# A three-helix minibinder on the flagellar chaperone FliS

Target, the flagellar export chaperone FliS from an unclassified Marinobacterium: MFLAQRALHNYNTIDTDAKASFATPYQLTQMLFAGAMKSLALVPVLMERKEFATCAKEVTRSVGIINGLRESLDLSQGELAENLYELYSYMTREIVRAHREKDPEAVRKVRALLAEIDEAWNQIPIELRG

Starting binder, 84 residues: SEDEEDEADAFLESMNDEDIRELAKSESRPLKRLQRIMNDPDSGDEELKELAKEAYNKFKNKIKKILERVRSDGGDDGDEEEEQ

Backbone model:
């Protein structure tokens, strides 16, 4: 009971320093990618089962994560930021379109793109990870 | 089983949209760190600077290749056979 209450408190209390102490920025990014990819893996199955309310919830969650990643970018910092912004914009457009048109294959393709970006993050040497 | 996916989902489920968005804004910190290391005029650690330059360029080039593939597929592979 006491440990569960402490865990909920830490989780619900937003403290940037506390979160940085528990996970590096790279680890936080990995968790966000994993969450978005999990939601996108569910969407095609939910479409096939015609569980539309749950499907929309998973679409909203994945789009929300990807939009947050996009909004984190500082476009004044060059081509990489601009290219990531464009990729994330494409992904959210495609997820929304695929959901509306019930196109599960397009969702799987977006998930695969996100996985490629995640893999590229994993190639950054440990010495450079905060 | 889907235990790893359920754990990630449980973590994010207890966060409201504002907290998730705030957390996602941290994603730019790793890129800013690489740029800071490779451009630091006061650092004497040339090996670390070179490693950061290599990692940044490798990541940038990978993203560029992904984007080029997306533009080629999206523009030509469209399921729409509409003529403009």
């Amino acid at each position: 009971m006491f440990l569960a209450q402490r865990a909920l408190h830490n989780y619900n209390t937003i403290d940037t320093d506390a979160k940085a102490s528990f996970a590096t920025p790279y680890q936080l990014t990995q968790m966000l990618f994993a969450g978005a990819m999990k939601s996108l893996a569910l969407v095609p199955v939910l479409m096939e089962r015609k569980e539309f309310a749950t499907c929309a919830k998973e679409v909203t969650r994945s789009v929300g994560i990807i939009n947050g990643l996009r909004e984190s970018l500082d476009l004044s910092q060059g081509e990489l930021a601009e290219n990531l912004y464009e990729l994330y914009s494409y992904m959210t457009r495609e997820i929304v379109r695929a959901h509306r048109e019930k196109d599960p294959e397009a969702v799987r393709k977006v998930r695969a793109l996100l996985a490629e970006i995640d893999e590229a993050w994993n190639q950054i040497p440990i010495e450079l990870r905060g | 089983s889907e235990d790893e996916e359920d754990e990630a989902d449980a973590f994010l489920e207890s966060m409201n949209d504002e907290d998730i968005r705030e957390l996602a804004k941290s994603e730019s910190r790793p890129l800013k760190r690489l740029q800071r290391i490779m451009n630091d005029p006061d650092s004497g650690d040339e090996e670390l600077k070179e490693l950061a330059k290599e990692a940044y360029n490798k990541f940038k080039n990978k993203i560029k290749k992904i984007l080029e593939r997306v533009r080629s597929d999206g523009g030509d592979d469209g399921d729409e056979e509409e003529e403009q």

The site was largely helical. Binder helix 1 lay along target Met31, Lys38 and Arg61, helix 2 ran past target Leu69, Ser72 and Trp121, and helix 3 covered target Leu80, Leu87 and Ala120. Every structure and outcome here came from computation, not from an experiment. Each candidate carried two binder mutations and was compared with the current lead, initially the starting design.

## Helices 1 and 2 and their surroundings

The Leu12Val/Leu51Met candidate looked like a wash in the prediction. Val12 rested on target Met31, which leucine had only grazed, and its backbone hydrogen-bonded to target Arg61. Met51 kept target Pro125 and Leu128 but lost Glu127.

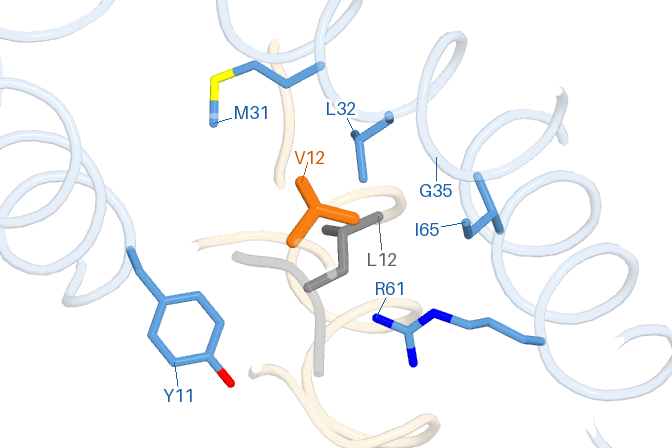
Leu12Val near target Met31 and Arg61, with the old side chain gray, the new one orange and target residues blue. In every panel, a dashed line is a polar contact in that particular model; the text follows the consensus of the predictions, so the two can differ.

For Glu5Thr/Ile37Thr, predicted binding persisted unchanged. Thr5 reached target Lys38, where glutamate had made no steady contact, while position 37 remained at the fringe of target Leu128.

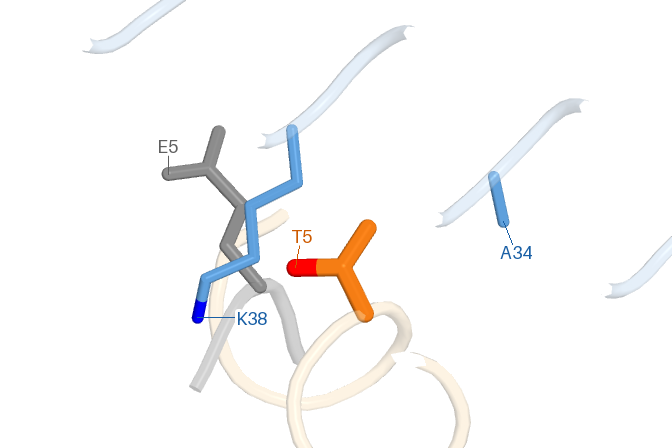
Glu5Thr beside target Ala34 and Lys38.

The computed verdict on Arg21Leu/Lys25Ile was binding unaffected. The salt bridge from Arg21 to target Glu71 disappeared, and Ile25 only brushed target Ser72, against which lysine had packed. A new bridge from binder Lys32 to target Asp74 may have compensated.

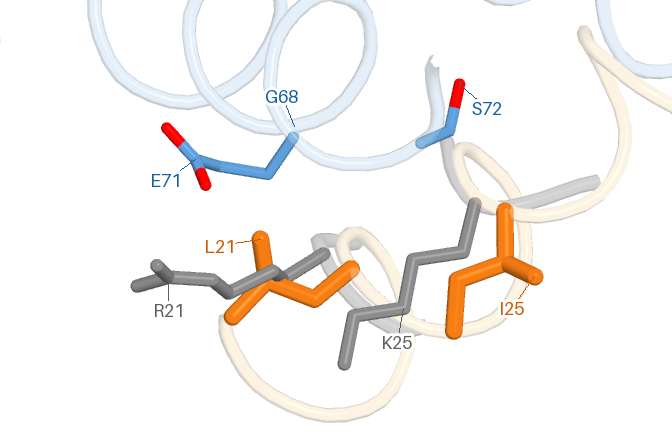
Arg21Leu and Lys25Ile near target Gly68, Glu71 and Ser72.

Relative to the current lead, Glu5Asp/Phe11Leu was predicted to bind about the same. Neither acid at position 5 held the target, and leucine replaced phenylalanine against target Met31, suggesting that this contact needed no ring.

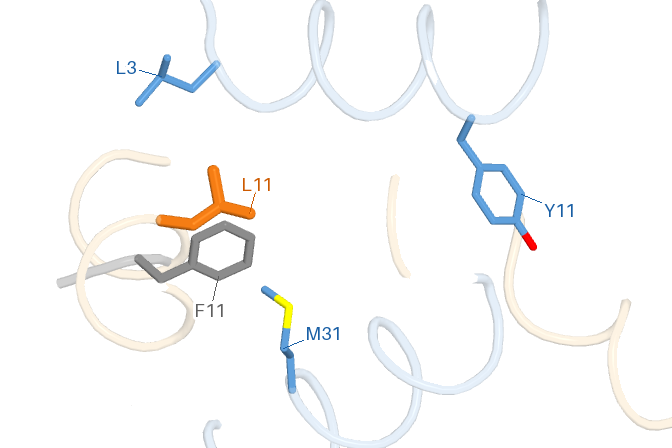
Phe11Leu with target Leu3, Tyr11 and Met31.

## Helix 3 and the neighboring contacts

Glu5Asp/Leu67Val appeared neutral in the model. Asp5 again found no partner. The shorter Val67 gave up target Glu86 but kept Asn83 and Leu87, apparently preserving enough hydrophobic cover.

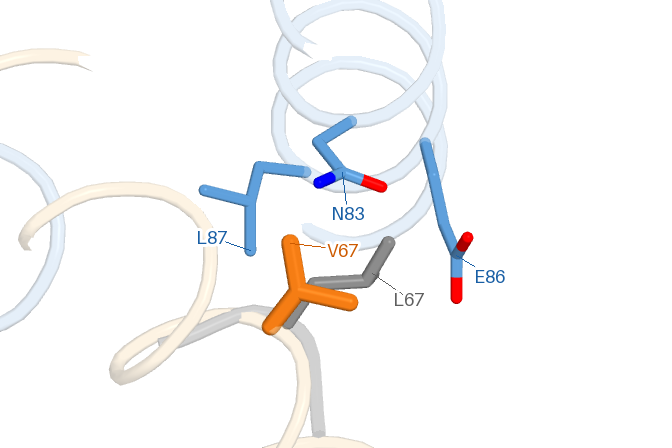
Leu67Val facing target Asn83, Glu86 and Leu87.

With Lys32His/Leu48Arg, binding was expected to stay much as it was. Histidine, like lysine, merely skimmed target Gln77. Arg48 relinquished leucine's packing on target Leu128 and formed no salt bridge with nearby Glu127.

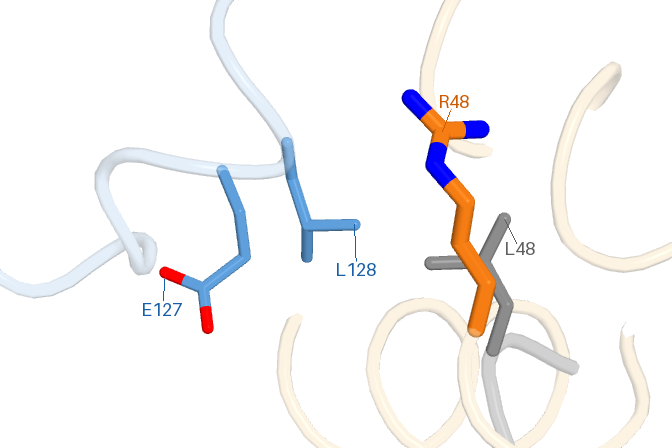
Leu48Arg near target Glu127 and Leu128.

The prediction for Ile63Val/Lys64Arg was improved binding, and this candidate became the current lead. Val63 retained target Leu80, Asn83 and Leu84 but released Ile117, which binder Phe59 picked up. Arg64 preserved the salt bridge to target Glu79, and binder Lys32 paired with target Asp74. The smaller valine may have let helix 3 settle more snugly, although neither mutation was tested alone.

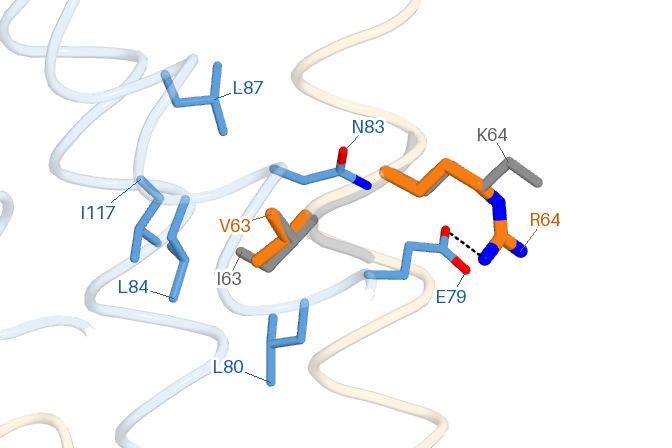
Ile63Val and Lys64Arg among target Glu79, Leu80, Asn83, Leu84 and Ile117.

Against this new lead, Phe11Leu/Lys32Arg was modelled to bind about equally well. Leu11 kept target Met31 while losing Ala4. Arg32 stayed on target Gln77 but dropped the bridge to Asp74, which suggested that this ion pair was dispensable.

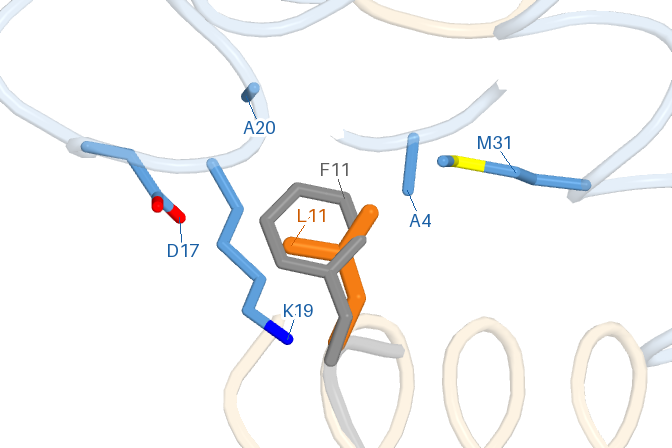
Phe11Leu with target Ala4 and Met31.

Lys25Tyr/Ile66Tyr looked like a step backward in the prediction. Tyr25, like the lysine before it, made only glancing contact around target Ser72. Tyr66 added target Leu113 and Ile117 to isoleucine's partners, Leu87 and Glu116, and hydrogen-bonded to the Glu116 backbone. These gains did not explain the decline, though the ring may have crowded helix 3.

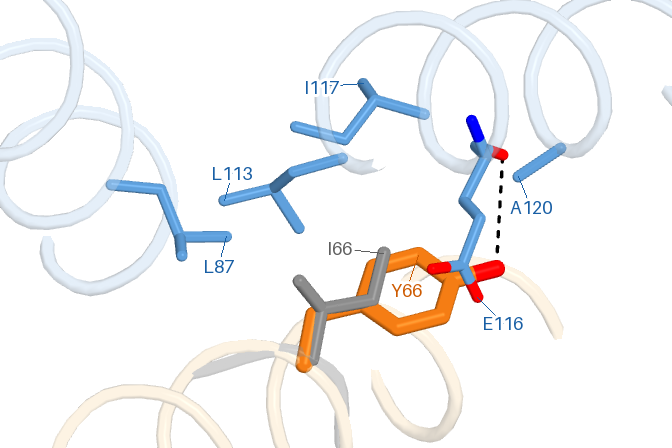
Ile66Tyr against target Leu87, Leu113, Glu116 and Ile117.

## The Glu58 patch, the Tyr88 pocket and the target's tail

For Glu13Arg/Leu51Ala, predicted binding improved, and both mutations were carried forward. Glu13 had hardly reached target Arg61, whereas Arg13 packed against it despite their like charges and formed a salt bridge with target Glu58. Ala51 surrendered most of leucine's contact with target Pro125, Glu127 and Leu128. The new ion pair was a plausible source of the gain, but its share was not isolated.

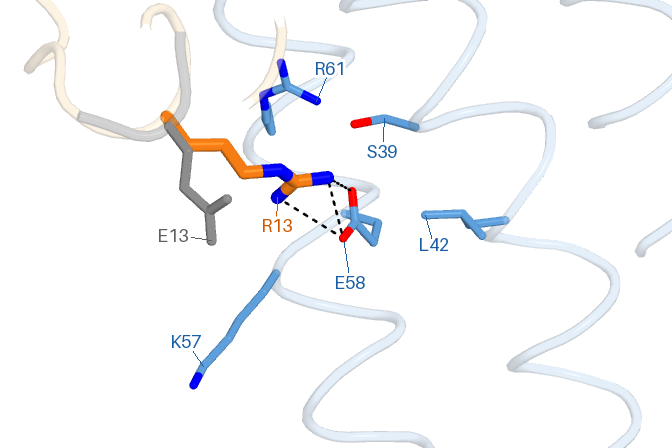
Glu13Arg near target Glu58 and Arg61.

The computed result for Glu27Gln/Pro30Ser was stronger binding, making it the current lead. Gln27 kept hydrogen bonds to target Ser72 and Tyr88 and added one to the Leu69 backbone. An amide can donate to a backbone carbonyl, as a carboxylate cannot, and costs less to bury. Ser30 retained target Pro25 and Trp121, lost Tyr26 and hydrogen-bonded to the Gly130 backbone. Either mutation could have contributed.

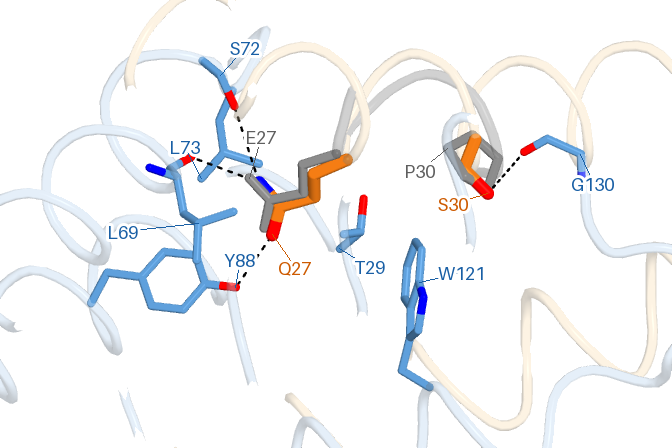
Glu27Gln and Pro30Ser with target Leu69, Ser72, Tyr88, Trp121 and Gly130.

Relative to that lead, Arg33Leu/Lys60Ser was predicted to bind the same. Leu33 stayed against target Gly130 without arginine's hydrogen bond to the Leu128 backbone. Ser60 kept target Leu80 but let go of Glu79. Neither long, basic side chain seemed essential.

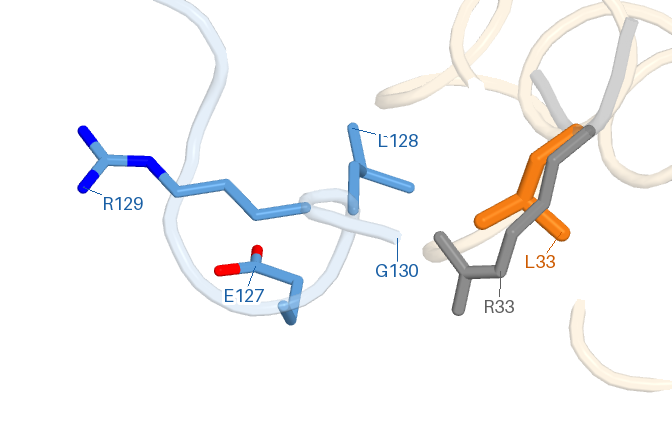
Arg33Leu beside target Leu128 and Gly130.

Leu12Tyr/Leu67Gln appeared to be a setback in the model. Tyr12 left target Met31 and Leu32 for Gly35 and Arg61. Gln67 hydrogen-bonded to target Glu86 but placed a polar amide against Leu87. Either change could have weakened hydrophobic packing.

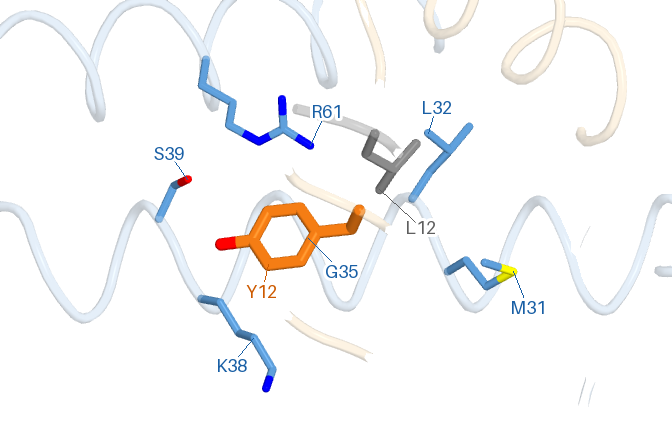
Leu12Tyr among target Met31, Leu32, Gly35 and Arg61.

With Gln27Met/Lys32Val, predicted binding held steady. Met27 lost glutamine's side-chain hydrogen bonds but extended its packing to target Phe33, Leu84 and Trp121, so nonpolar contact apparently could substitute in this pocket. Val32 forfeited the bridge to target Asp74, again with no evident net cost.

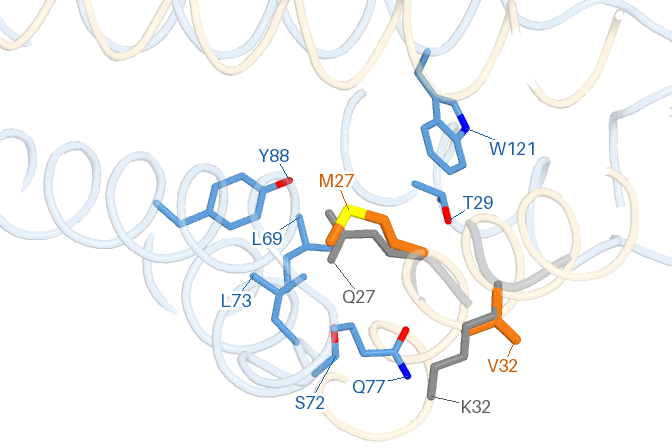
Gln27Met and Lys32Val with target Leu69, Ser72, Gln77, Tyr88 and Trp121.

## Around target Pro25 and along the Leu80 face

The computed verdict on Ser26Glu/Leu67Phe was poorer binding. Glu26 still lay on target Pro25 and Leu28, and Phe67 on target Asn83, Glu86 and Leu87. Elsewhere, binder Ser28, Ser30 and Lys60 each lost a contact. The added charge or bulk may have shifted the fit, but the contacts identified no clear cause.

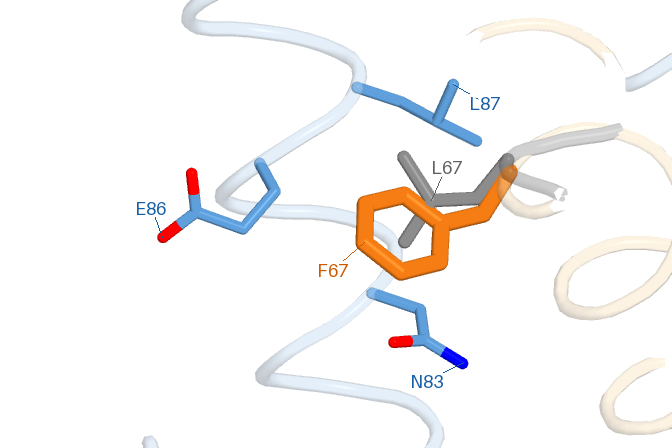
Leu67Phe against target Asn83, Glu86 and Leu87.

Compared with the current lead, Glu7Lys/Arg29Tyr was expected to bind much the same. Glu7 had only grazed target Tyr11, while Lys7 formed a salt bridge with target Asp15. Tyr29 took over arginine's place on target Pro25. The extra peripheral ion pair brought no net benefit.

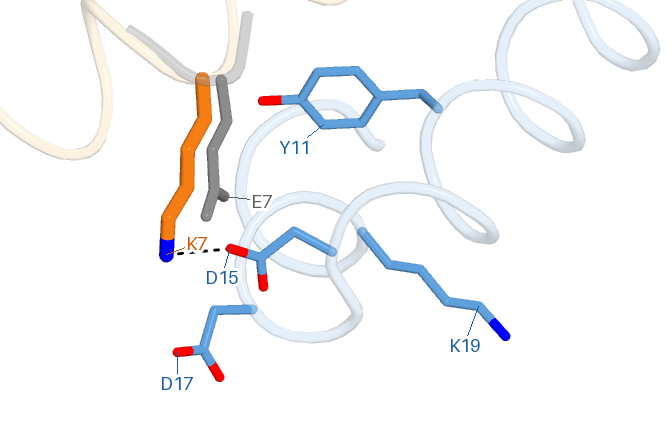
Glu7Lys near target Tyr11 and Asp15.

Ser30Phe/Ala51Leu looked like an even trade in the prediction. Phe30 exchanged target Pro25 and the Gly130 hydrogen bond for Tyr26, Ile124, Leu128 and Arg129, while keeping Trp121. Leu51 recovered its original partners, target Pro125, Glu127 and Leu128. Covering more of the target's tail thus seemed to add little.

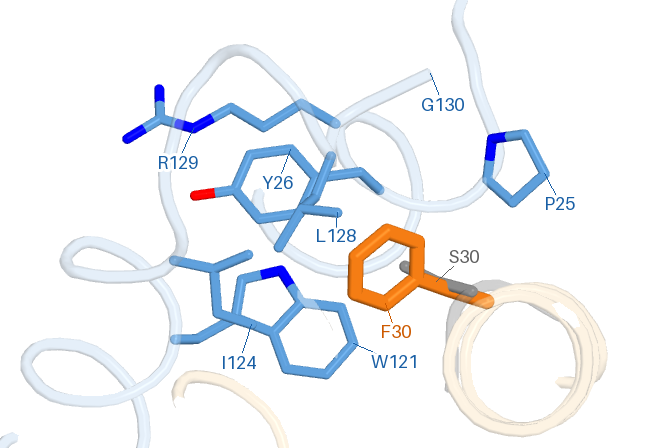
Ser30Phe among target Tyr26, Trp121, Ile124, Leu128 and Arg129.

For Arg13Asp/Phe59Val, predicted binding deteriorated. Asp13 lost the bridge to target Glu58. Val59 retained target Leu80 and reached Ile124, but no longer covered Ile117, Ala120 or Trp121. An ion pair and a broad aromatic contact vanished together, so their costs could not be separated.

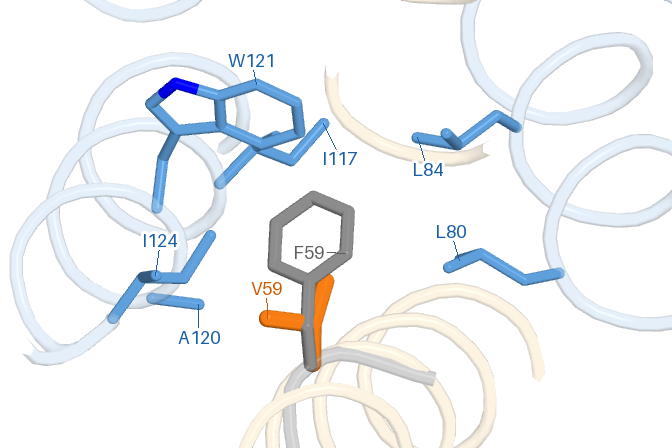
Phe59Val with target Leu80, Ile117, Ala120, Trp121 and Ile124.

The prediction for Lys58Asn/Val63Arg was far poorer binding. Asn58 preserved the hydrogen bond to target Gln123, making position 63 the likelier cause. Arginine there put a long, charged side chain among target Leu80, Leu84 and Ile117 with no salt bridge to offset its burial. Binder Gln27 also lost its hydrogen bond to target Ser72, hinting at a wider disturbance.

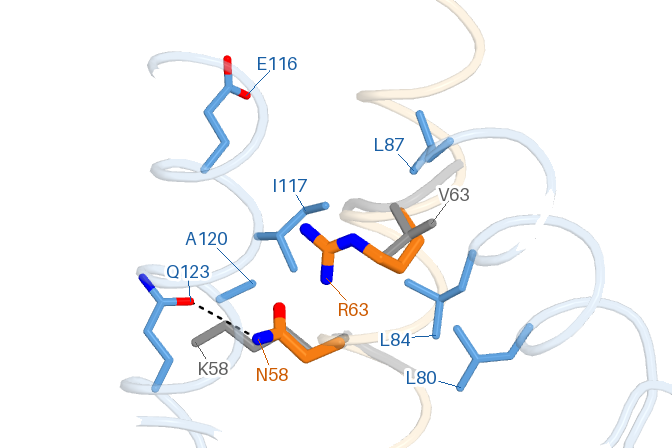
Val63Arg and Lys58Asn with target Leu80, Leu84, Ile117 and Gln123.

## The assembled interface

The best design combined Glu13Arg, Glu27Gln, Pro30Ser, Leu51Ala, Ile63Val and Lys64Arg. It was predicted to bind far better than the start, with a confidently modelled interface.

Final binder: SEDEEDEADAFLRSMNDEDIRELAKSQSRSLKRLQRIMNDPDSGDEELKEAAKEAYNKFKNKVRKILERVRSDGGDDGDEEEEQ

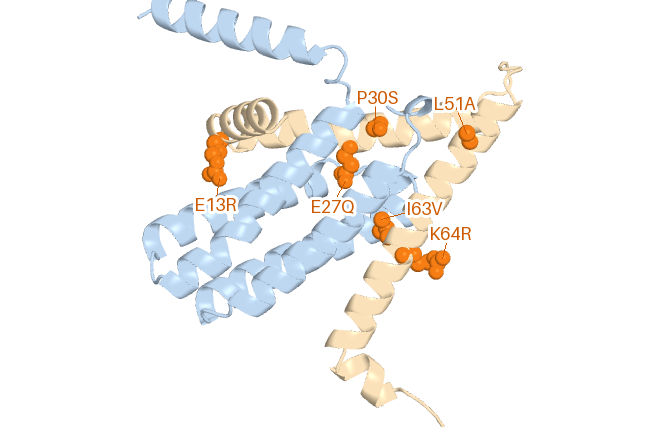
The final complex, with the target pale blue, the binder pale orange and side chains that differ from the start as orange spheres.

## What FliS asked of a binder

The predictions favored a closely fitted hydrophobic face on binder helix 3: phenylalanine at 59 over target Ile117, Ala120 and Trp121, a compact valine at 63 against target Leu80 and Leu84, and aliphatic residues at 66 and 67 beside target Leu87. On helix 2, they favored a neutral residue at 27, either glutamine for hydrogen bonding or methionine for packing. Around this core, the best design placed leucine at 12 on target Met31, arginine at 13 toward target Glu58 and arginine at 64 toward target Glu79.

Because mutations came in pairs, these preferences remained inferences. The clearest warning was against burying a charge at 63. Candidates with rings at 12, 66 or 67, glutamine at 67, or valine at 59 alongside aspartate at 13 also had weaker predicted binding. Binder positions 5, 11, 32, 33 and 48 tolerated change, and extra contacts at the rim or along the target's tail were not enough to improve the prediction.